# Designing a minibinder against a putative PKHD-type hydroxylase

The target is a putative PKHD-type hydroxylase, possibly a single domain of it.

Target sequence: MKAIWQMWAQALNQESINKIITECELYDPVEASTGFNLGIKEKAVRSSTVRWINKNDKDSKFIHDLIYHYAVEANRNAFGVDISYLSDIQYTIYDAKEAGHYGWHFDTFWDNDTTTTDRKLSVTIQLSDGNKDYEGGEFELDPQYEQPNQEDLRSLGTVLVFPSPIRHRVKPVTKGVRKSLVAWVEGPKWK

The site comprises a strand running from Val30 to Gly35, the loop after it, a neighboring surface around Arg46 and Trp52, and a loop spanning Tyr102 to Trp110, numbered once the sequences are in hand.

Starting binder: MSEEPTAKLRVKGHIIEIKADGYWYLDGIPFTKNELKEALAKLGISEFTIEHILRELIFLYRQLR

Predicted structure:
Amino acid sequence: MKAIWQMWAQALNQESINKIITECELYDPVEASTGFNLGIKEKAVRSSTVRWINKNDKDSKFIHDLIYHYAVEANRNAFGVDISYLSDIQYTIYDAKEAGHYGWHFDTFWDNDTTTTDRKLSVTIQLSDGNKDYEGGEFELDPQYEQPNQEDLRSLGTVLVFPSPIRHRVKPVTKGVRKSLVAWVEGPKWK
Amino acid sequence: MSEEPTAKLRVKGHIIEIKADGYWYLDGIPFTKNELKEALAKLGISEFTIEHILRELIFLYRQLR
Repeated sequence: MKAIWQMWAQALNQESINKIITECELYDPVEASTGFNLGIKEKAVRSSTVRWINKNDKDSKFIHDLIYHYAVEANRNAFGVDISYLSDIQYTIYDAKEAGHYGWHFDTFWDNDTTTTDRKLSVTIQLSDGNKDYEGGEFELDPQYEQPNQEDLRSLGTVLVFPSPIRHRVKPVTKGVRKSLVAWVEGPKWK
Repeated sequence: MSEEPTAKLRVKGHIIEIKADGYWYLDGIPFTKNELKEALAKLGISEFTIEHILRELIFLYRQLR
């Protein structure tokens, strides 16, 4: 079976990561919580804090350019899908204090403000050290596929690219704080 | 009744929800989409962030259904 992801382990150095975090922290935080009301207690499906990064801001554009570079490279190496532009960038925090997690989902999304493109590729960048800064918080793709090596994937500065229709999750963070960039590259509608 | 989806965003201490009745809720008060945008702008939230909040709530709500 051919791998359905591309990974660059520890691609970013500490200086780049610090620059990214400093810029992202200038944006408004939004706490996200989803789940089900089960009558007895609420079952949480997602708990995270996000900041949306404006790719058109001159001070943030370097984040866009960095992410898009890896998306284009991954697409050339493995996916060969039609891509047009990077649409959204999130700086995402999973904190153990709020049982930070995101259950099984896929990233394909119909934007009510646009109907001409779909999410094609999802990009993640590890901004915290999963061997030092937090426990739990494992990223998993759909279990029918071979998984990226977890030690590499949770290492500081690792970049992962995968097709947006592939379902995935972040398991609960049980200690500390998991920080990441998440972004989406869009293109023509899936056929 | 026993399994009702919930999707909430909290920004600057305020809770925003979308519910099956088609209204957007800000701290439990129902608004139309445009009224919510105006209310959030008055709270000092940028137009860029407001647009992403609206899109994210729709995405999250659909994800649970």

The 65-residue binder pairs its first strand with the target's strand and lays its second helix alongside. All structures and binding effects described here, however plausible, are computed rather than measured. Each step mutates the current lead, initially the starting binder.

## Step 1

Ser2→Thr, Thr6→Ile, Leu60→Phe and Arg62→Asn leave the ranking about the same. On the binder's strand, Ile6 trades a hydrogen bond to target Gly35 for packing but keeps the backbone pairing. On the helix, Phe60 adds contact with target Ala32. Positions 2 and 62 scarcely reach the target.

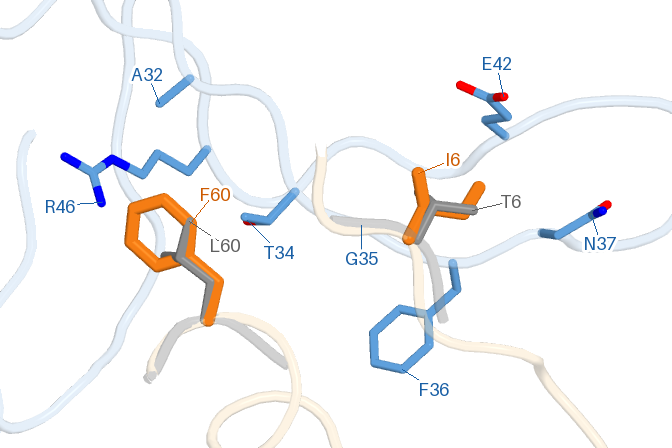
Thr6→Ile and Leu60→Phe near target Ala32, Thr34 and Gly35, with old side chains gray, new ones orange and target residues blue. These views use one predicted model apiece and draw its polar contacts as dashes; the description keeps to bonds found in a majority of the models.

## Step 2

Glu4→Ala, Ile53→Val, Phe59→Arg and Arg62→Ile have little predicted effect on binding. Ala4 and Val53 preserve their predecessors' contacts. Arg59 still packs against target Phe109, but loses Asp107 and brings positive charge near Arg46 and Arg119, with no evident net penalty. The lead is unchanged.

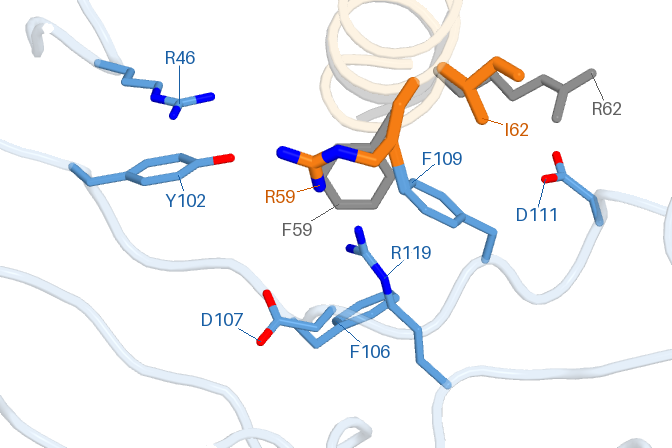
Phe59→Arg and Arg62→Ile near target Arg46, Phe109 and Arg119.

## Step 3

Ala7→Val, Phe48→Leu, Arg55→Tyr and Glu56→His are strongly disfavored by the calculation. The variant has no reliable placement, so only the old contacts offer clues. Glu56 forms a salt bridge with target Arg46 that histidine cannot replace, and Phe48 covers target Trp52. Disrupting either could contribute.

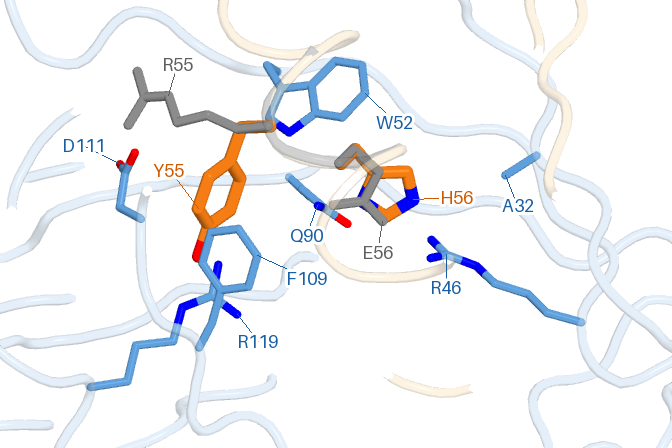
Glu56→His and Arg55→Tyr, laid onto the earlier pose, near target Arg46, Trp52 and Phe109.

## Step 4

Lys8→Arg and Leu60→Met are predicted to stabilize the complex. Arg8 keeps its backbone bond to target Ser33 and gains a salt bridge with Glu42. Flexible Met60 packs against target Ala32 and Thr34, where leucine met Thr34 and Arg46. Either may help, and both enter the lead.

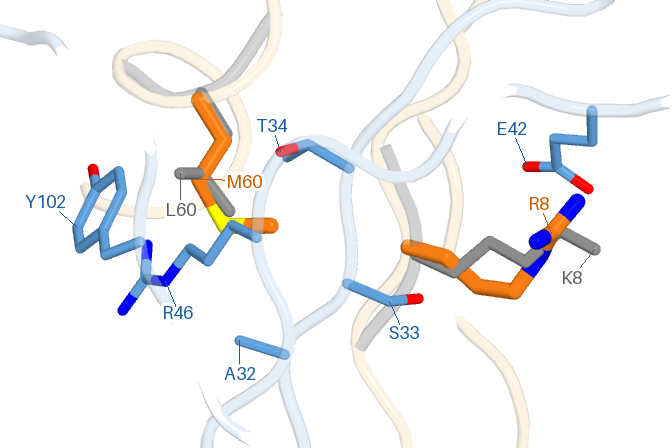
Leu60→Met and Lys8→Arg beside target Ala32, Ser33, Thr34 and Glu42.

## Step 5

With Pro5→Val and Arg10→Lys, the design ranks better and becomes the current lead. Val5, in the loop before the strand, packs against target Phe36, which proline only grazes in the preceding model. Binder Gln63 gains packing on target Tyr102 and His105. Lys10 loses the salt bridge to target Glu31, so the gain is not obviously electrostatic.

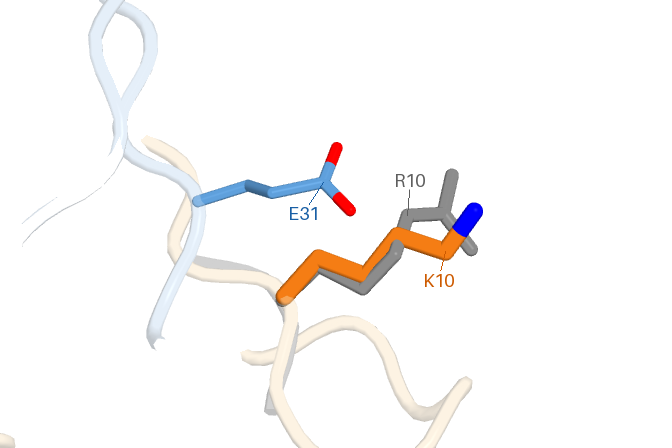
Arg10→Lys beside target Glu31.

## Step 6

Glu4→Ala and Leu64→Tyr make binding less likely, by the model. Ala4 retains its backbone bond. At the helix end, Tyr64 hydrogen-bonds to the backbone of target Trp104 but gives up leucine's packing on Gly35 and Phe36. Binder Gln63 also loses target Tyr102. The ring may fit this corner poorly.

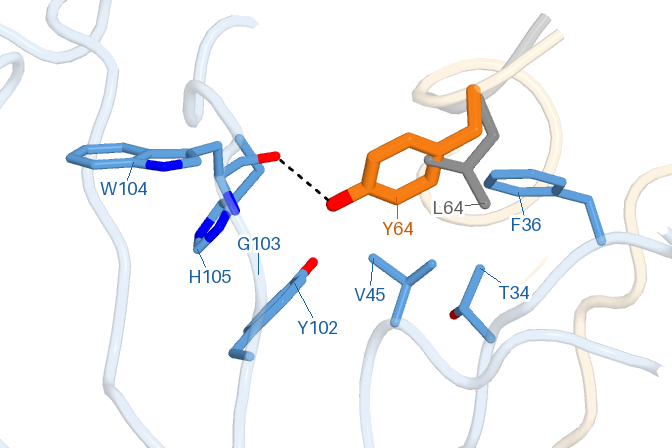
Leu64→Tyr among target Thr34, Phe36, Val45 and Trp104.

## Step 7

The pair Val5→Pro and Leu64→Ala is predicted to impair binding. Both loosen contact with target Phe36, and Ala64 no longer reaches Thr34 or Val45. A methyl group is probably too small for this largely nonpolar patch, although the mutations are not tested separately.

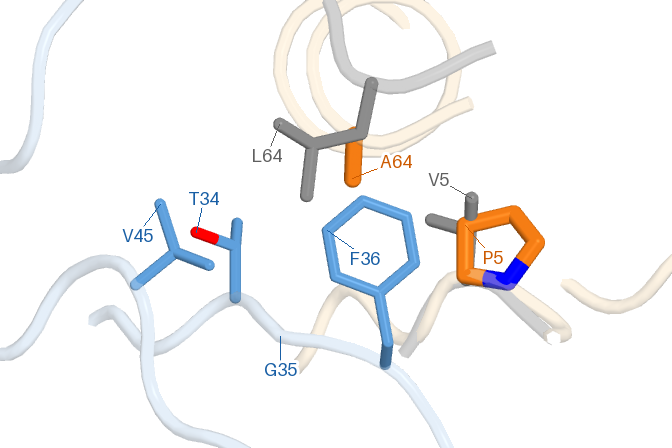
Leu64→Ala and Val5→Pro near target Thr34, Gly35, Phe36 and Val45.

## Step 8

The calculation disfavors Arg8→Phe with Phe59→Gln. Phe8 exchanges the salt bridge to target Glu42 for packing on Ser33 and Lys41. Gln59 keeps target Phe109 but loses Asp107, while binder Gln63 loses packing on the same loop. Losses on either strand or helix could be responsible.

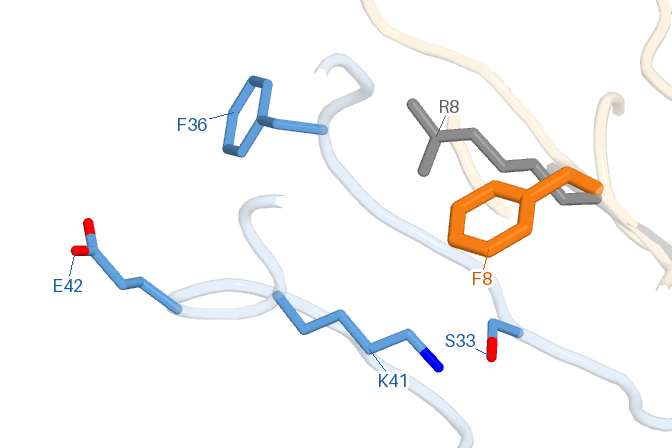
Arg8→Phe near target Ser33, Lys41 and Glu42.

## Step 9

Met60→Phe and Arg62→Ile rank far worse. Phe60 shifts from target Ala32 and Ser33 toward Arg46, and binder Gln63 loses its hold on target Tyr102. Position 62 has little contact either way, suggesting that the rigid ring is at fault. Yet each mutation appeared in a neutral variant earlier, so context probably matters.

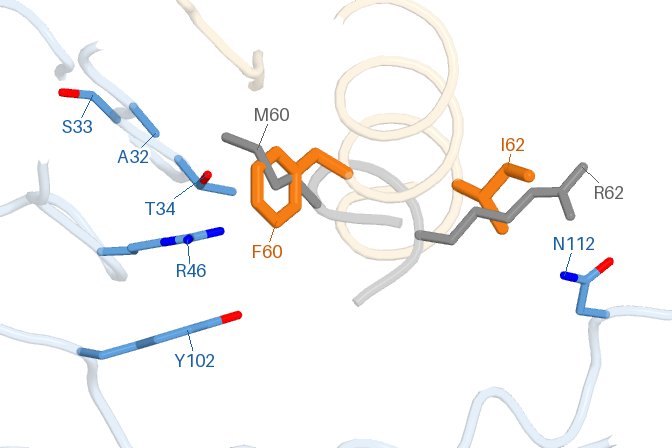
Met60→Phe and Arg62→Ile near target Ala32, Thr34, Arg46 and Tyr102.

## Step 10

Arg62→His and Leu64→Lys are predicted to destabilize the complex. His62 gains contact with target Phe109, but Lys64 only brushes Phe36, leaving the patch that leucine covers. A charged tip is plausibly a poor match for that surface.

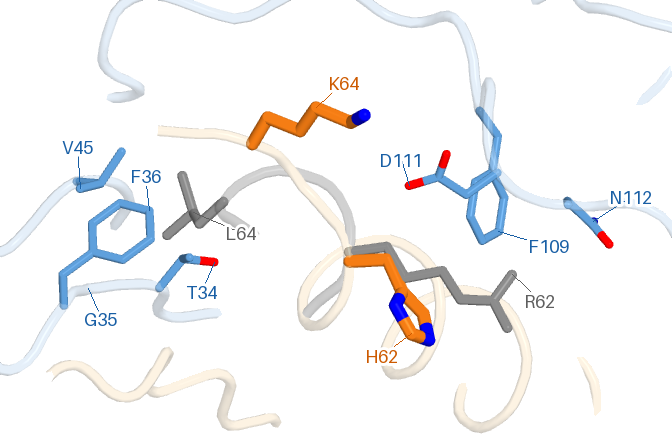
Leu64→Lys and Arg62→His near target Phe36, Val45 and Phe109.

## Step 11

Val5→Pro, Thr6→Val, Val11→Tyr and Leu64→Val are predicted to improve binding. Pro5 packs on target Phe36, and Val64 preserves leucine's contacts. Val6 loses threonine's extra bond to target Gly35 but gains a backbone bond to Thr34 and packing on Leu38. Tyr11 keeps target Val30 and hydrogen-bonds to Asp28. Binder Arg8 now rests on target Leu38. The gain may come from both ends of the strand, and all four mutations carry forward.

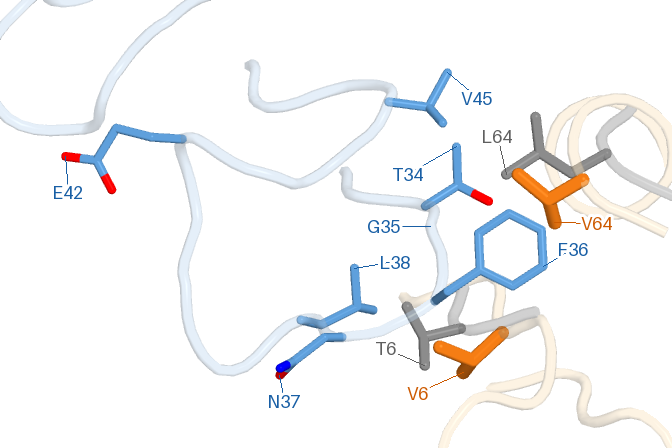
Leu64→Val and Thr6→Val near target Thr34, Gly35, Leu38 and Val45.

## Step 12

A variant carrying Glu3→Ser, Pro5→Leu, Arg8→Val and Arg55→Tyr ranks worse. Ser3 and Leu5 pack on target Phe36, and Val8 keeps arginine's contacts. In the current lead, Arg55 forms salt bridges with target Asp88 and Glu186. Tyrosine forfeits these, which may outweigh removing a positive charge near target Arg119.

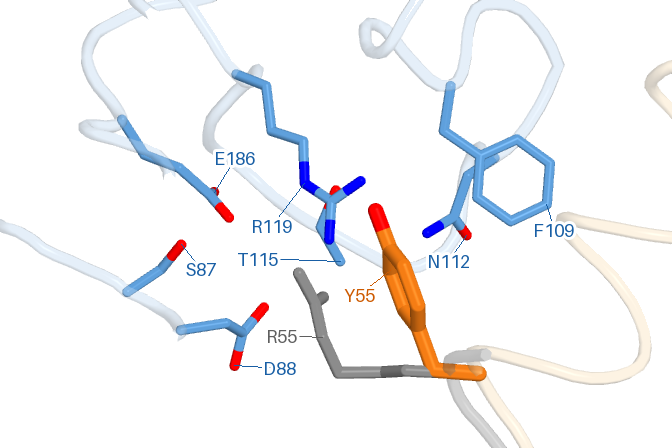
Arg55→Tyr among target Asp88, Phe109, Arg119 and Glu186.

## Step 13

By the model, the binder is less likely to bind with Val6→Asp and Arg8→Leu. Leu8 retains the old contacts. Asp6 loses the backbone bond to target Thr34 and sets a carboxylate against nonpolar Leu38. Aspartate also suits strands poorly, so it may weaken the pairing.

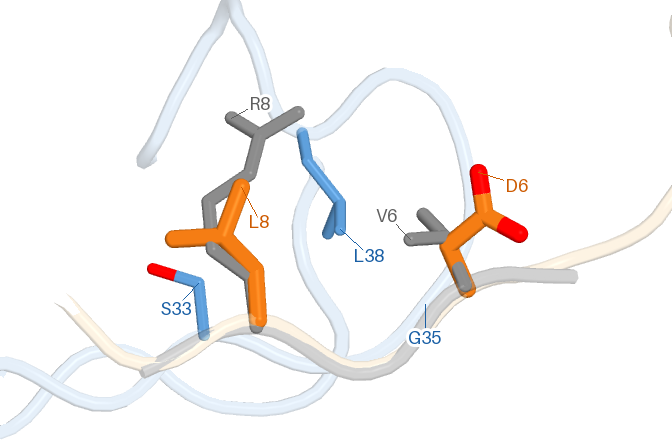
Val6→Asp and Arg8→Leu beside target Ser33, Gly35 and Leu38.

## Step 14

Arg8→Val, Tyr11→His, Ile53→Pro and Arg55→Phe are predicted to impair binding severely. No dependable arrangement of the complex emerges. Proline may disrupt the helix where Ile53 meets target Trp52, and Phe55 cannot form arginine's salt bridges, but the cause remains uncertain.

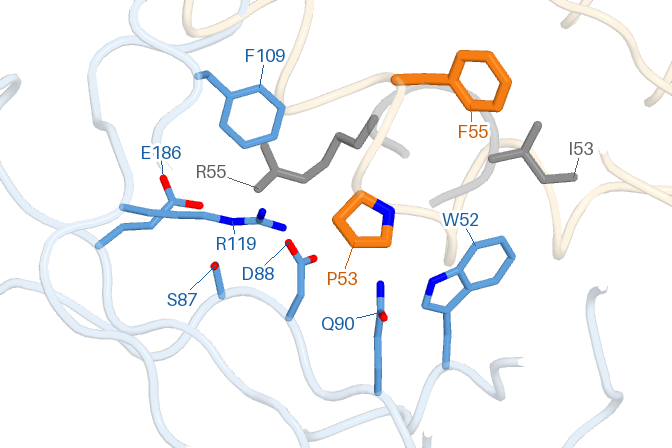
Arg55→Phe and Ile53→Pro, laid onto the earlier pose, near target Trp52, Asp88 and Glu186.

## Step 15

Val6→Ala, Lys10→Arg, Phe59→Tyr and Val64→Gln are disfavored by the calculation. Ala6 keeps valine's contacts, Arg10 restores the salt bridge to target Glu31, and Tyr59 swaps packing on target Phe106 for a bond to its backbone. Gln64 hydrogen-bonds to target Thr34 and Gly35 but abandons Phe36 and Val45. The polar gains apparently do not repay the lost packing.

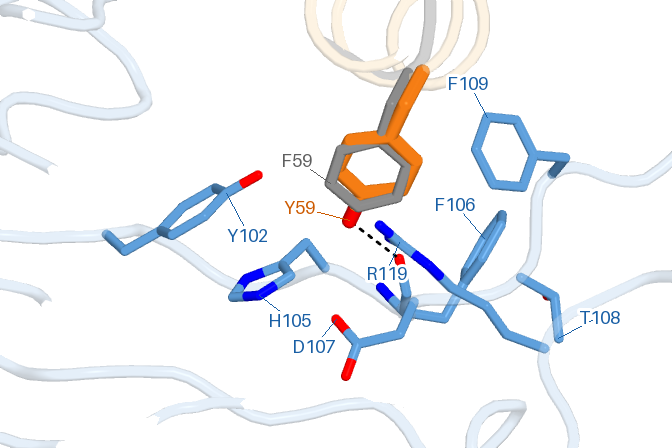
Phe59→Tyr beside target Phe106, Asp107 and Phe109.

## Step 16

Pro5→Trp, Val6→Thr, Tyr11→Val and Val64→Thr are predicted to destabilize the complex greatly. Trp5 takes over the target's Phe36–Val45 patch, while Thr64 makes no lasting contact, suggesting displacement of the helix end. Thr6 and Val11 give up target Leu38 and Asp28, respectively, reverting mutations from step 11.

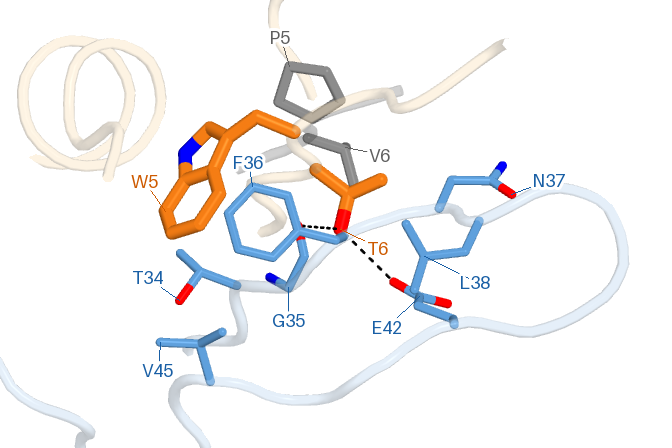
Val6→Thr and Pro5→Trp near target Phe36, Leu38, Glu42 and Val45.

## The final design and what the target asks of it

The lead from step 11 is the best overall, ranking far better than the start, with a confidently predicted interface. It carries Thr6→Val, Lys8→Arg, Arg10→Lys, Val11→Tyr, Leu60→Met and Leu64→Val.

Final sequence: MSEEPVARLKYKGHIIEIKADGYWYLDGIPFTKNELKEALAKLGISEFTIEHILRELIFMYRQVR

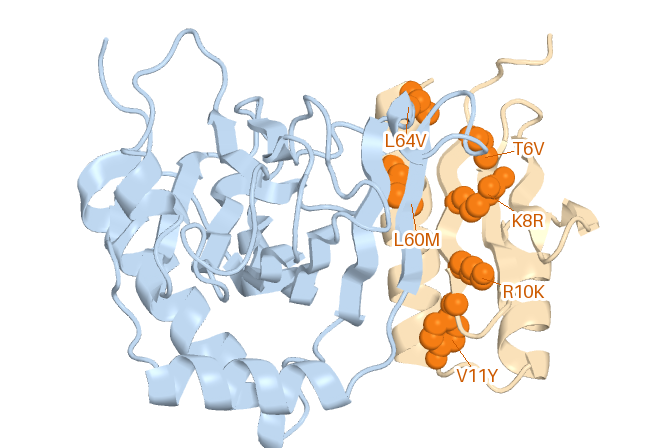
The final complex, with the target pale blue, the binder pale orange and side chains that differ from the start as orange spheres.

Because mutations always come in groups, preferences at single positions are inferences. The predictions favor a strand whose backbone at positions 6, 8 and 10 pairs with target Gly35, Ser33 and Glu31. Nonpolar Val6 against target Leu38 and Tyr11 against target Asp28 secure its ends, with Arg8 and Lys10 between them.

On the helix, they favor keeping Phe48 over target Trp52, basic Arg55 beside target Asp88 and Glu186, and acidic Glu56 opposite target Arg46. Phe59 and Gln63 engage the target's Tyr102–Phe109 loop. Flexible methionine suits position 60, and valine or leucine at 64 covers target Phe36 and Val45.

The calculations argue against tiny, polar or aromatic residues at 64, aspartate at 6, tryptophan at 5, proline within the helix, and aromatic replacements for Arg55 or Met60.